The nanobody in these trials covered a mixed surface on a BolA family transcriptional regulator from Gammaproteobacteria: an arginine-rich helix, an exposed strand edge and a long loop near the C-terminus. Every structure and every effect on binding described here came from computation, not from experiment.

Target: MLKTMLTMKRFQKEIYQSQERINLRDLRRKMINKIKELLSKNLNISELDILDESPNHGGYNGSVTHVKIIVISDDFTELKLLDRHKLVYKAMDTLVSQIHAISIIAKTPYEWSKSNDFQQSPPCGKQN

Starting nanobody: EVQLVESGGGLVQAGGSLRLSCVASGIDFLSPYMAWYRQPPGNERDWVATIGETLTSYADSVKGRFTVSRDNAKNTLYLQMNSLEPEDTATYYCWDNEDRIWGQGTLVTVSS

Backbone model:
């Protein structure tokens, strides 16, 4: 009886923690998809990825606070780096103010074919 | 709880090929943002390759020889390693940035 009750309490705790993880992932993915939708609407995009780097920073609470945007578009042709970033920020509209830090890689398809390197921030701590 | 399990490592001669797999287990799905790292004996863990939903990137030392890919329906990340060299000898780890989880690693030994 008591051993069975303790096993059930551990099982219920594991279910709650798993559901919370799923809910946080869903919320993060909805924000990322919203950014993708705005960028695709406002830019002629060849390739796009948005990497949620928020888990790599202290104070992480499950919300999207740090993103890296890799956007490949002919719209960047002949634009200097600052102007490319302004175009991306304009395309994101009001979402820019909701994200603490935005790192942008903005290249044309030609430039990307010549240099296609991006790297996530180093992992914080090891769990294994 | 999410766990990552690498497999496919082993002993291979220089010039050979191996394909590594990383299967996510638990109640969750493969993160949109995954990576491979490797730790040579007695050295630090080094970045190898990153895969997002559409784009990939590679360390200079493996460009043209290694290919990262994913099968989201199977929650599996792959690393195809061709033209292997002795300096590719390492324990290979997959990394899930969203969950901040490492796999347990799979050892690759490349003999001359």
């Amino acid at each position: 009886m008591l051993k069975t009750m303790l096993t059930m309490k551990r099982f219920q705790k594991e279910i709650y923690q798993s559901q919370e993880r799923i809910n946080l992932r869903d919320l993060r993915r909805k924000m990322i998809n919203k950014i993708k939708e705005l960028l695709s609407k406002n830019l002629n995009i060849s390739e796009l990825d948005i990497l949620d780097e928020s888990p790599n920073h202290g104070g992480y609470n499950g919300s999207v606070t740090h993103v890296k945007i890799i956007v490949i578009s002919d719209d960047f042709t002949e634009l200097k780096l600052l102007d490319r970033h302004k175009l991306v920020y304009k395309a994101m509209d009001t979402l820019v103010s909701q994200i603490h830090a935005i790192s942008i890689i903005a290249k044309t398809p030609y430039e990307w074919s010549k240099s296609n390197d991006f790297q996530q921030s180093p992992p914080c701590g090891k769990q294994n | 709880e999410v766990q990552l399990v690498e497999s496919g490592g082993g002993l291979v001669q220089a010039g050979g090929s191996l394909r590594l797999s990383c299967v996510a287990s638990g109640i969750d799905f493969l993160s949109p943002y995954m990576a491979w790292y490797r730790q040579p004996p007695g050295n630090e863990r080094d970045w190898v390759a990153t895969i997002g939903e559409t784009l990939t990137s590679y360390a200079d030392s493996v460009k043209g020889r290694f290919t990262v890919s994913r099968d989201n329906a199977k929650n599996t990340l792959y690393l195809q390693m061709n033209s292997l060299e002795p300096e590719d000898t390492a324990t290979y780890y997959c990394w899930d940035n969203e969950d901040r989880i490492w796999g347990q690693g799979t050892l690759v030994t490349v003999s001359s």

Numbering runs sequentially along each chain, with no antibody scheme. At the outset, the binder's CDR1 faced the helix, CDR2 ran along the strand, CDR3 reached both the helix and target Pro55, and framework aromatics met the long loop. Each trial made replacements in the reference, the best binder so far, and was compared with it.

## Trial 1

With tyrosine 33 to tryptophan in CDR1 and glycine 52 to alanine in CDR2, the binder was predicted to be superior. The larger ring gave up hydrogen bonds to target Gln120 but still packed against it and Leu51, and extended to target Asp52 and Glu53. Alanine rested on target Asp49, which glycine had only grazed. Fuller packing was the likely benefit, though neither replacement could be credited alone. This variant became the reference.

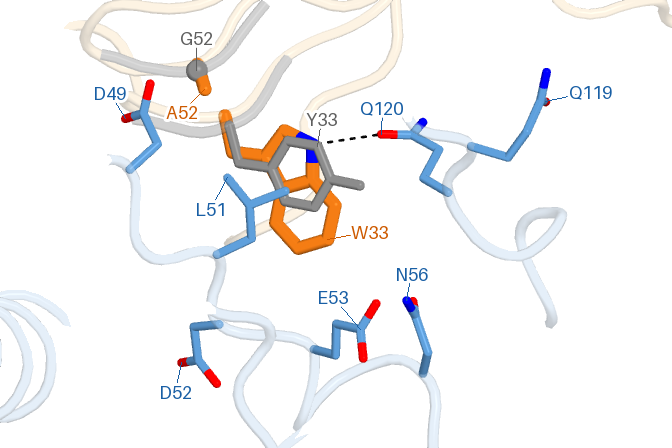
Tyrosine 33 to tryptophan and glycine 52 to alanine, with old side chains gray, new ones orange and target residues, including Asp49, Leu51 and Gln120, blue. In every panel, a dashed line is a polar contact in that particular model; only those that persist from model to model count as bonds in the text.

## Trial 2

Leucine 30 to isoleucine in CDR1 and serine 57 to histidine in CDR2 left the modelled hold neither firmer nor looser. Position 30 stayed peripheral. Histidine traded serine's hydrogen bond to the backbone of target Phe118 for added packing on Ile70 and Trp112. Lost CDR1 contacts with the helix may have offset this, and the reference stayed.

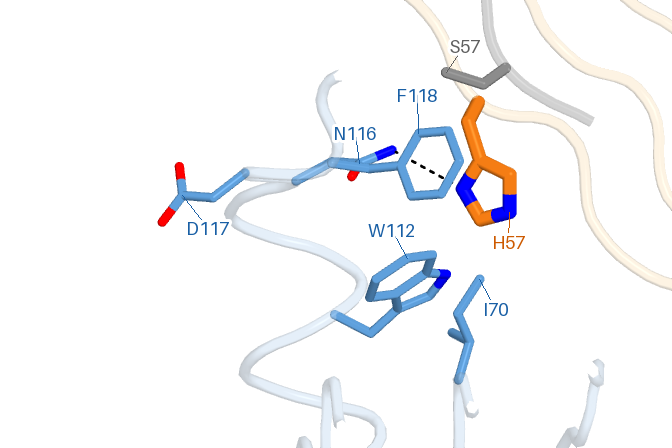
Serine 57 to histidine, beside target Ile70, Trp112 and Phe118.

## Trial 3

For tryptophan 33 to glutamate and glutamate 53 to lysine in CDR2, the prediction was severely impaired binding. No reliable complex emerged. The pair removed the large ring and placed a positive charge where the binder had formed a salt bridge with target Lys36; either could have been costly.

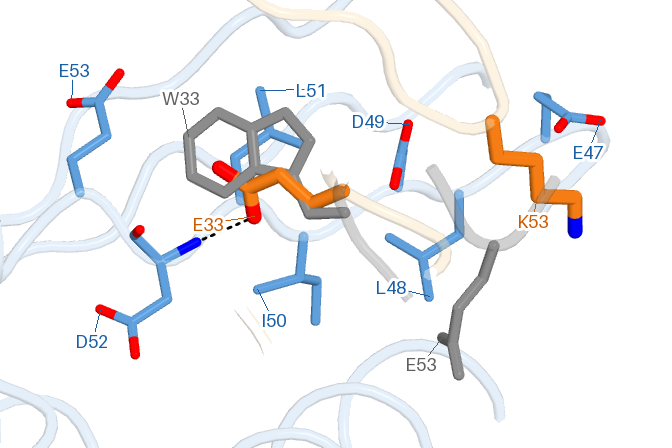
Tryptophan 33 to glutamate and glutamate 53 to lysine, with target Asp49, Leu51 and Asp52.

## Trial 4

The variant carrying alanine 52 to glycine and asparagine 97 to glycine in CDR3 seemed, in the model, to bind less strongly than the reference. Packing on target Asp49 faded, and the binder's Trp33 lost touch with target Glu53. Asn97 had made only light contact, but two new glycines may also have loosened the loops.

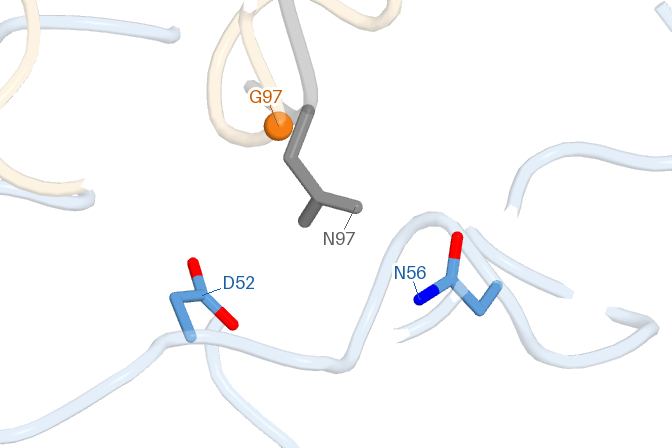
Asparagine 97 to glycine, near target Asp52 and Asn56.

## Trial 5

Introducing aspartate 99 to glutamine in CDR3 lowered predicted binding. Aspartate had formed a salt bridge with target Arg25, whereas neutral glutamine found no lasting partner, and several other binder contacts with the helix vanished. This single replacement suggested that negative charge helped secure the arginine-rich surface.

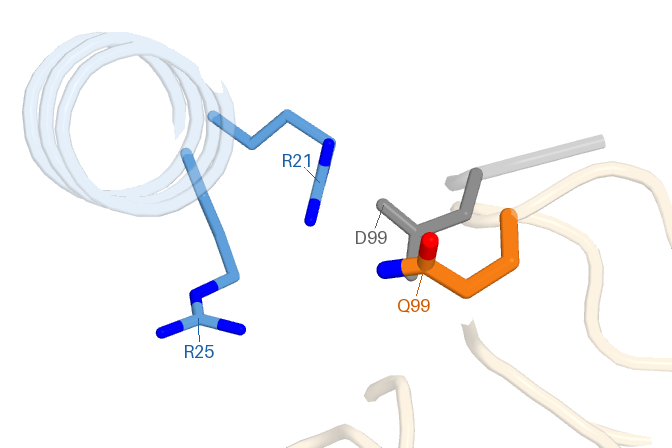
Aspartate 99 to glutamine, facing target Arg21 and Arg25.

## Trial 6

Serine 31 to aspartate in CDR1 and arginine 100 to isoleucine in CDR3 made computed binding deteriorate. The aspartate turned a hydrogen bond with target Arg25 into salt bridges with Arg25 and Arg29, but the binder's Asp99 lost its own bridge. Isoleucine still touched target Pro55, yet could not reproduce arginine's hydrogen bonds to that residue's backbone and to Asn56. Those losses perhaps outweighed the new charge pairs.

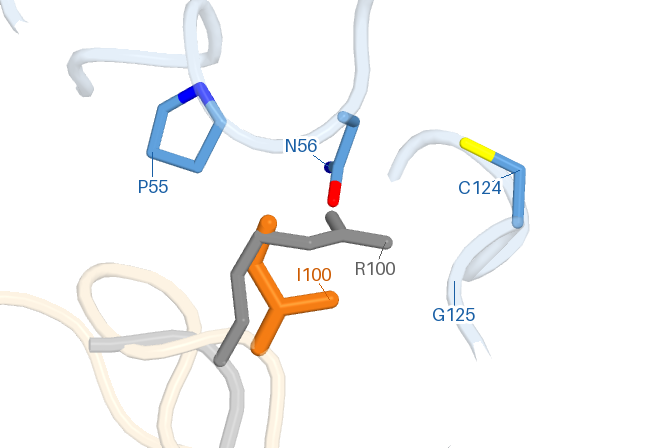
Arginine 100 to isoleucine, beside target Pro55 and Asn56.

## Trial 7

With threonine 54 to alanine and leucine 55 to glycine, both in CDR2, the binder was predicted to be far inferior. It had no dependable placement on the target. Both original residues had made backbone hydrogen bonds to target Asp49, threonine had added a side-chain bond, and leucine had packed against target Glu47, Asp49, Ile70, Trp112 and Phe118. Trimming both probably dismantled a central anchor.

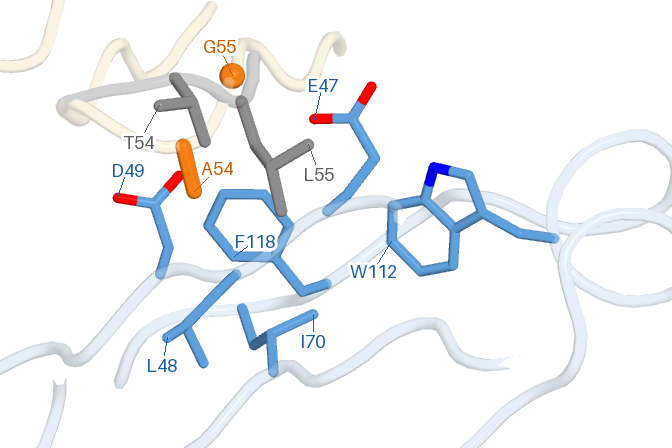
Threonine 54 to alanine and leucine 55 to glycine, laid onto the earlier design's pose beside target Asp49, Ile70 and Trp112.

## Trial 8

Against the reference, the modelled hold after glycine 26 to aspartate in CDR1 and threonine 54 to asparagine was about equally firm. Position 26 only brushed target Arg21 either way. Asparagine preserved the hydrogen bonds to target Asp49 and added one to the Leu48 backbone, so another small polar residue apparently served. The reference was kept.

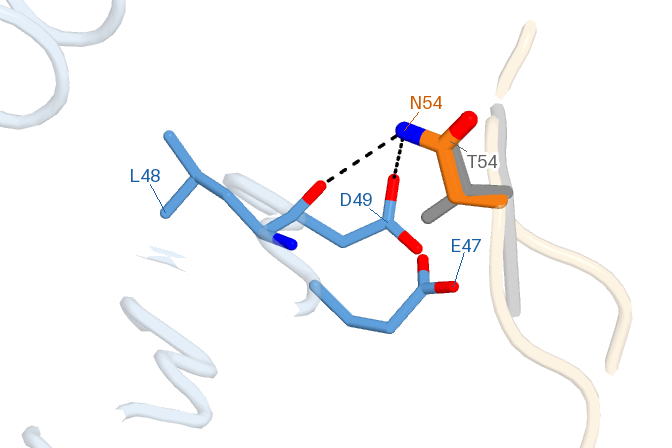
Threonine 54 to asparagine, against target Leu48 and Asp49.

## Trial 9

The calculation for tryptophan 33 to asparagine and glutamate 53 to tyrosine indicated greatly impaired binding. No credible arrangement was found. As in trial 3, the ring over target Leu51 and the charge facing target Lys36 disappeared together, so their contributions could not be separated.

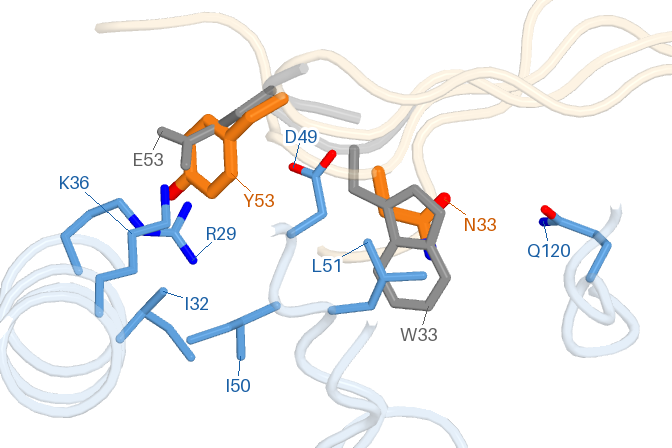
Tryptophan 33 to asparagine and glutamate 53 to tyrosine, with target Lys36, Asp49 and Leu51.

## Trial 10

The variant with threonine 54 to tyrosine and leucine 55 to isoleucine appeared in the model to bind more weakly. The backbone bonds to target Asp49 survived, but tyrosine lacked threonine's side-chain bond. Isoleucine, which branches closer to the backbone than leucine, no longer reached target Glu47 or Phe118.

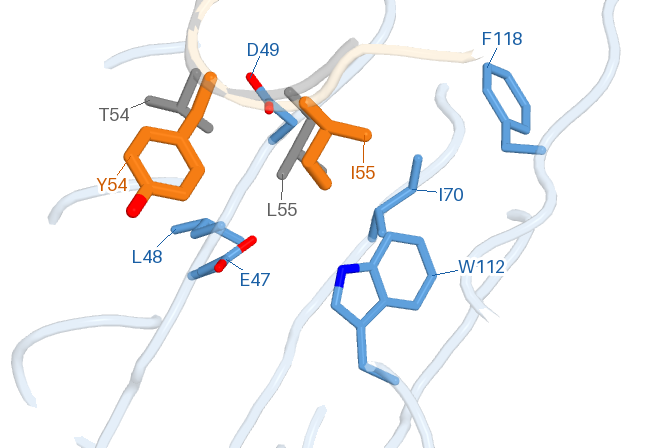
Threonine 54 to tyrosine and leucine 55 to isoleucine, among target Glu47, Asp49 and Phe118.

## Trial 11

Introducing tryptophan 33 to phenylalanine and glutamate 98 to arginine in CDR3 sharply lowered expected binding. The complex could not be modelled with confidence. Glutamate had formed a salt bridge with target Arg28, so an arginine there plausibly met repulsion from the helix. The smaller ring may also have contributed.

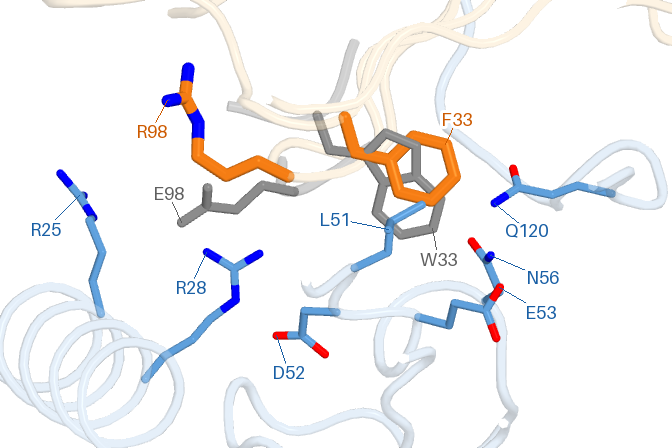
Tryptophan 33 to phenylalanine and glutamate 98 to arginine, with target Arg25, Arg28 and Leu51.

## Trial 12

After tryptophan 33 to asparagine and arginine 100 to tryptophan, predicted binding declined. Of the old ring's partners, asparagine retained only target Leu51. The new tryptophan spread across target Pro55, Asn56, Pro123 and Cys124 but lacked arginine's hydrogen bonds. Because this complex held together, the collapse in trial 9 probably involved binder position 53.

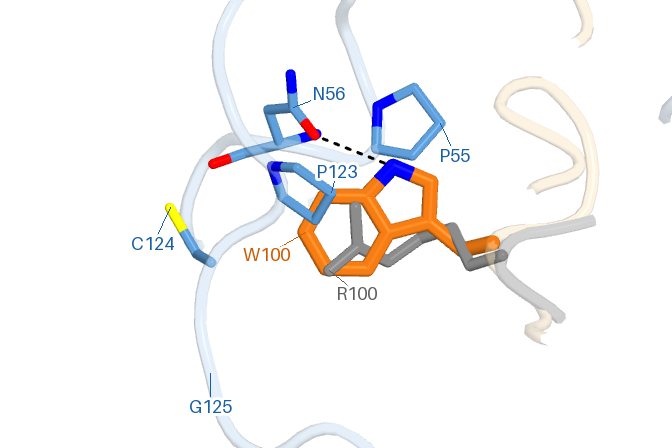
Arginine 100 to tryptophan, among target Pro55, Asn56, Pro123 and Cys124.

## Trial 13

With tryptophan 33 to glutamine and glutamate 53 to aspartate, the modelled binder proved inferior. Aspartate kept the salt bridge to target Lys36 and the backbone bond to Asp49. Glutamine touched target Leu51 and bonded to the Asp52 backbone but covered less than tryptophan, making the missing ring the likelier cause.

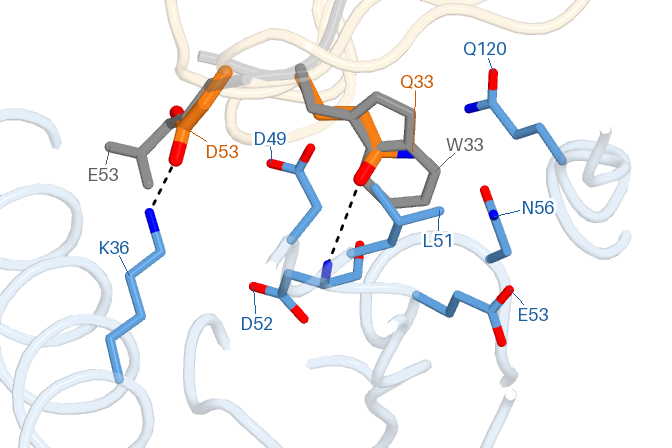
Tryptophan 33 to glutamine and glutamate 53 to aspartate, with target Lys36, Leu51 and Asp52.

## Trial 14

Serine 31 to asparagine and leucine 55 to isoleucine gave a looser predicted hold than the reference. Serine's hydrogen bond to target Arg25 was lost, as were the contacts of the binder's Phe29 with that arginine. Isoleucine again missed target Glu47 and Phe118, suggesting that leucine's shape mattered as well as its hydrophobicity.

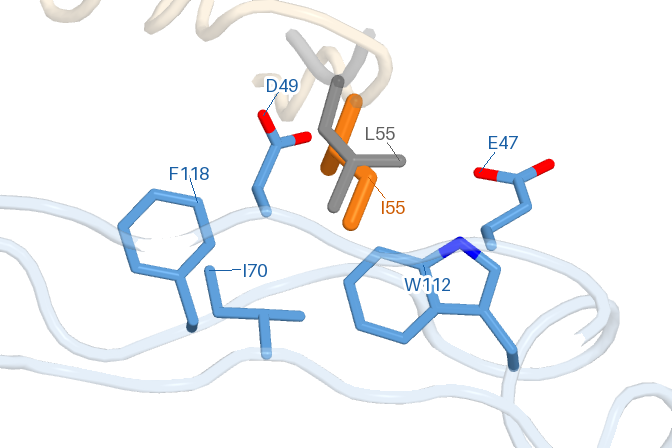
Leucine 55 to isoleucine, near target Glu47, Ile70 and Phe118.

## Trial 15

Modelling of tryptophan 33 to methionine and leucine 55 to tyrosine pointed to heavily impaired binding. No convincing complex formed. Flexible methionine probably replaced the flat ring poorly, and tyrosine may have been too large for leucine's site beside target Ile70.

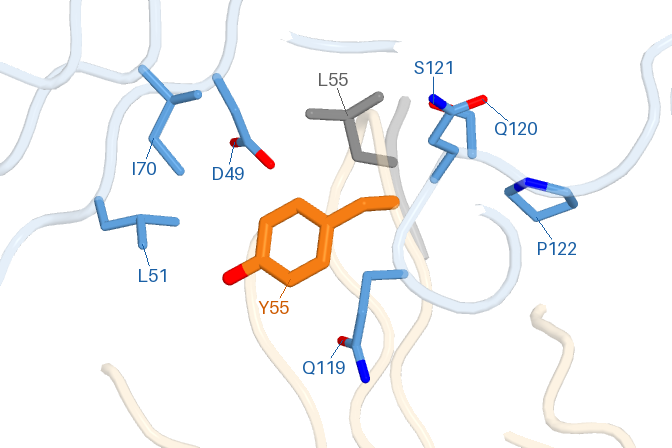
Leucine 55 to tyrosine, with target Asp49, Leu51 and Ile70.

## Trial 16

The variant with aspartate 28 to tyrosine in CDR1 and serine 57 to phenylalanine seemed, by prediction, to bind more strongly. Aspartate had lacked a steady partner, whereas tyrosine lay against target Arg21 and Arg25 and hydrogen bonded to the latter. Phenylalanine packed on target Ile70, Trp112 and Phe118, a hydrophobic patch suited to its ring. Histidine had reached the same residues in trial 2 without a net gain, so the benefit could have come from the less polar ring, the tyrosine or both. This variant became the reference.

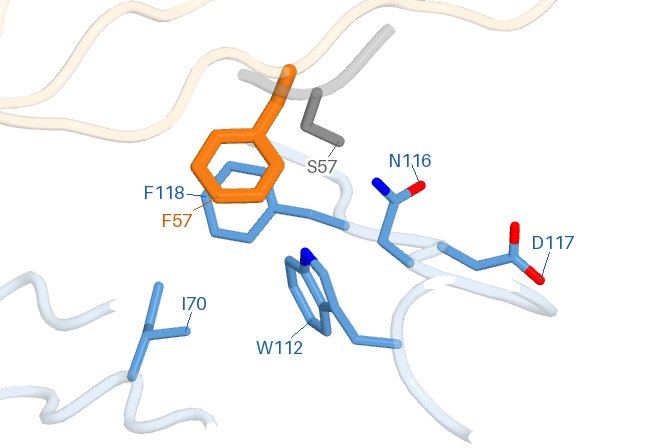
Serine 57 to phenylalanine, against target Ile70, Trp112 and Phe118.

## Trial 17

Introducing alanine 52 to methionine greatly lowered predicted binding. Methionine reached beyond target Asp49 to Leu51, Ile70 and Phe118, but the binder's Trp33 lost target Asp52 and its Phe57 lost target Ile70. The long side chain apparently crowded its neighbors, so touching more residues did not mean fitting better.

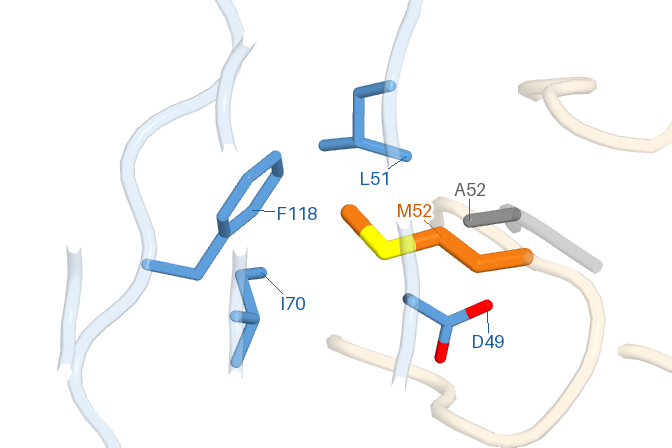
Alanine 52 to methionine, among target Asp49, Leu51, Ile70 and Phe118.

## Trial 18

With arginine 100 to glutamine, computed binding improved over the reference. Glutamine kept both the packing on target Pro55 and the hydrogen bond to Asn56, a bond that isoleucine and tryptophan had lacked. The binder's Asn97 shifted its hydrogen bond from target Gln120 to Asn56. The nearly unchanged contacts at position 100 did not explain the gain, though shedding positive charge near a basic surface may have helped. The replacement was carried forward.

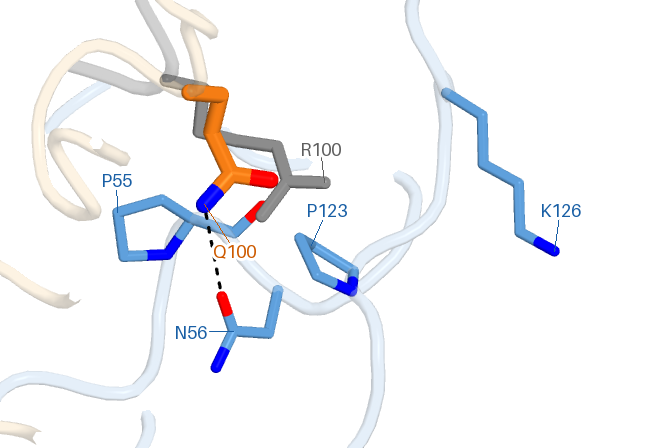
Arginine 100 to glutamine, with target Pro55, Asn56 and Lys126.

## Trial 19

With glycine 26 to aspartate and phenylalanine 29 to aspartate in CDR1, the binder was predicted to be equivalent. Position 26 remained out of steady contact, and position 29 only skimmed target Arg25. Acids that formed no salt bridges apparently added nothing, and the reference stood.

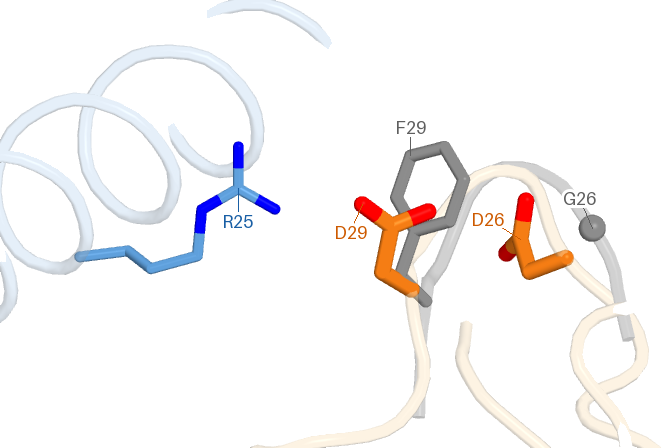
Glycine 26 to aspartate and phenylalanine 29 to aspartate, near target Arg25.

## What the predictions favored

The best design came from trial 18 and was predicted to bind far better than the start, with a confidently modelled interface. It carried Tyr28, Trp33, Ala52, Phe57 and Gln100.

Final nanobody: EVQLVESGGGLVQAGGSLRLSCVASGIYFLSPWMAWYRQPPGNERDWVATIAETLTFYADSVKGRFTVSRDNAKNTLYLQMNSLEPEDTATYYCWDNEDQIWGQGTLVTVSS

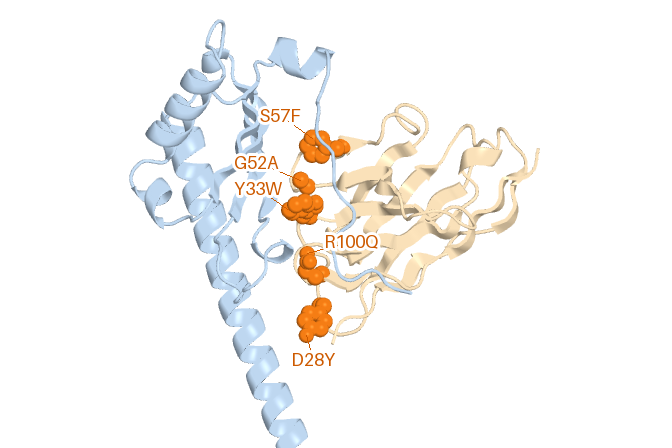
The whole final complex, with the target pale blue, the binder pale orange and side chains that differ from the start as orange spheres.

Along the target's strand, the predictions favored a broad tryptophan at binder position 33, a small alanine at 52, an acid at 53 facing target Lys36, and threonine or asparagine at 54 bonding to target Asp49. The patch around target Ile70 suited leucine at binder position 55 and phenylalanine at 57. The binder's framework residues Tyr37 and Trp47 met the long loop but were never varied.

On the basic helix, the favored binder had tyrosine at 28 and acids at 98 and 99, although Asp99 made no steady contact in the final model. At binder position 100, a neutral side chain able to hydrogen bond to target Asn56 did best. Many of these preferences rested on paired replacements and so remained inferences. The predictions argued against shrinking binder position 33, putting bulk at 52, reshaping Leu55, swapping the acids at 53 or 98 for positive charges, and neutralizing Asp99.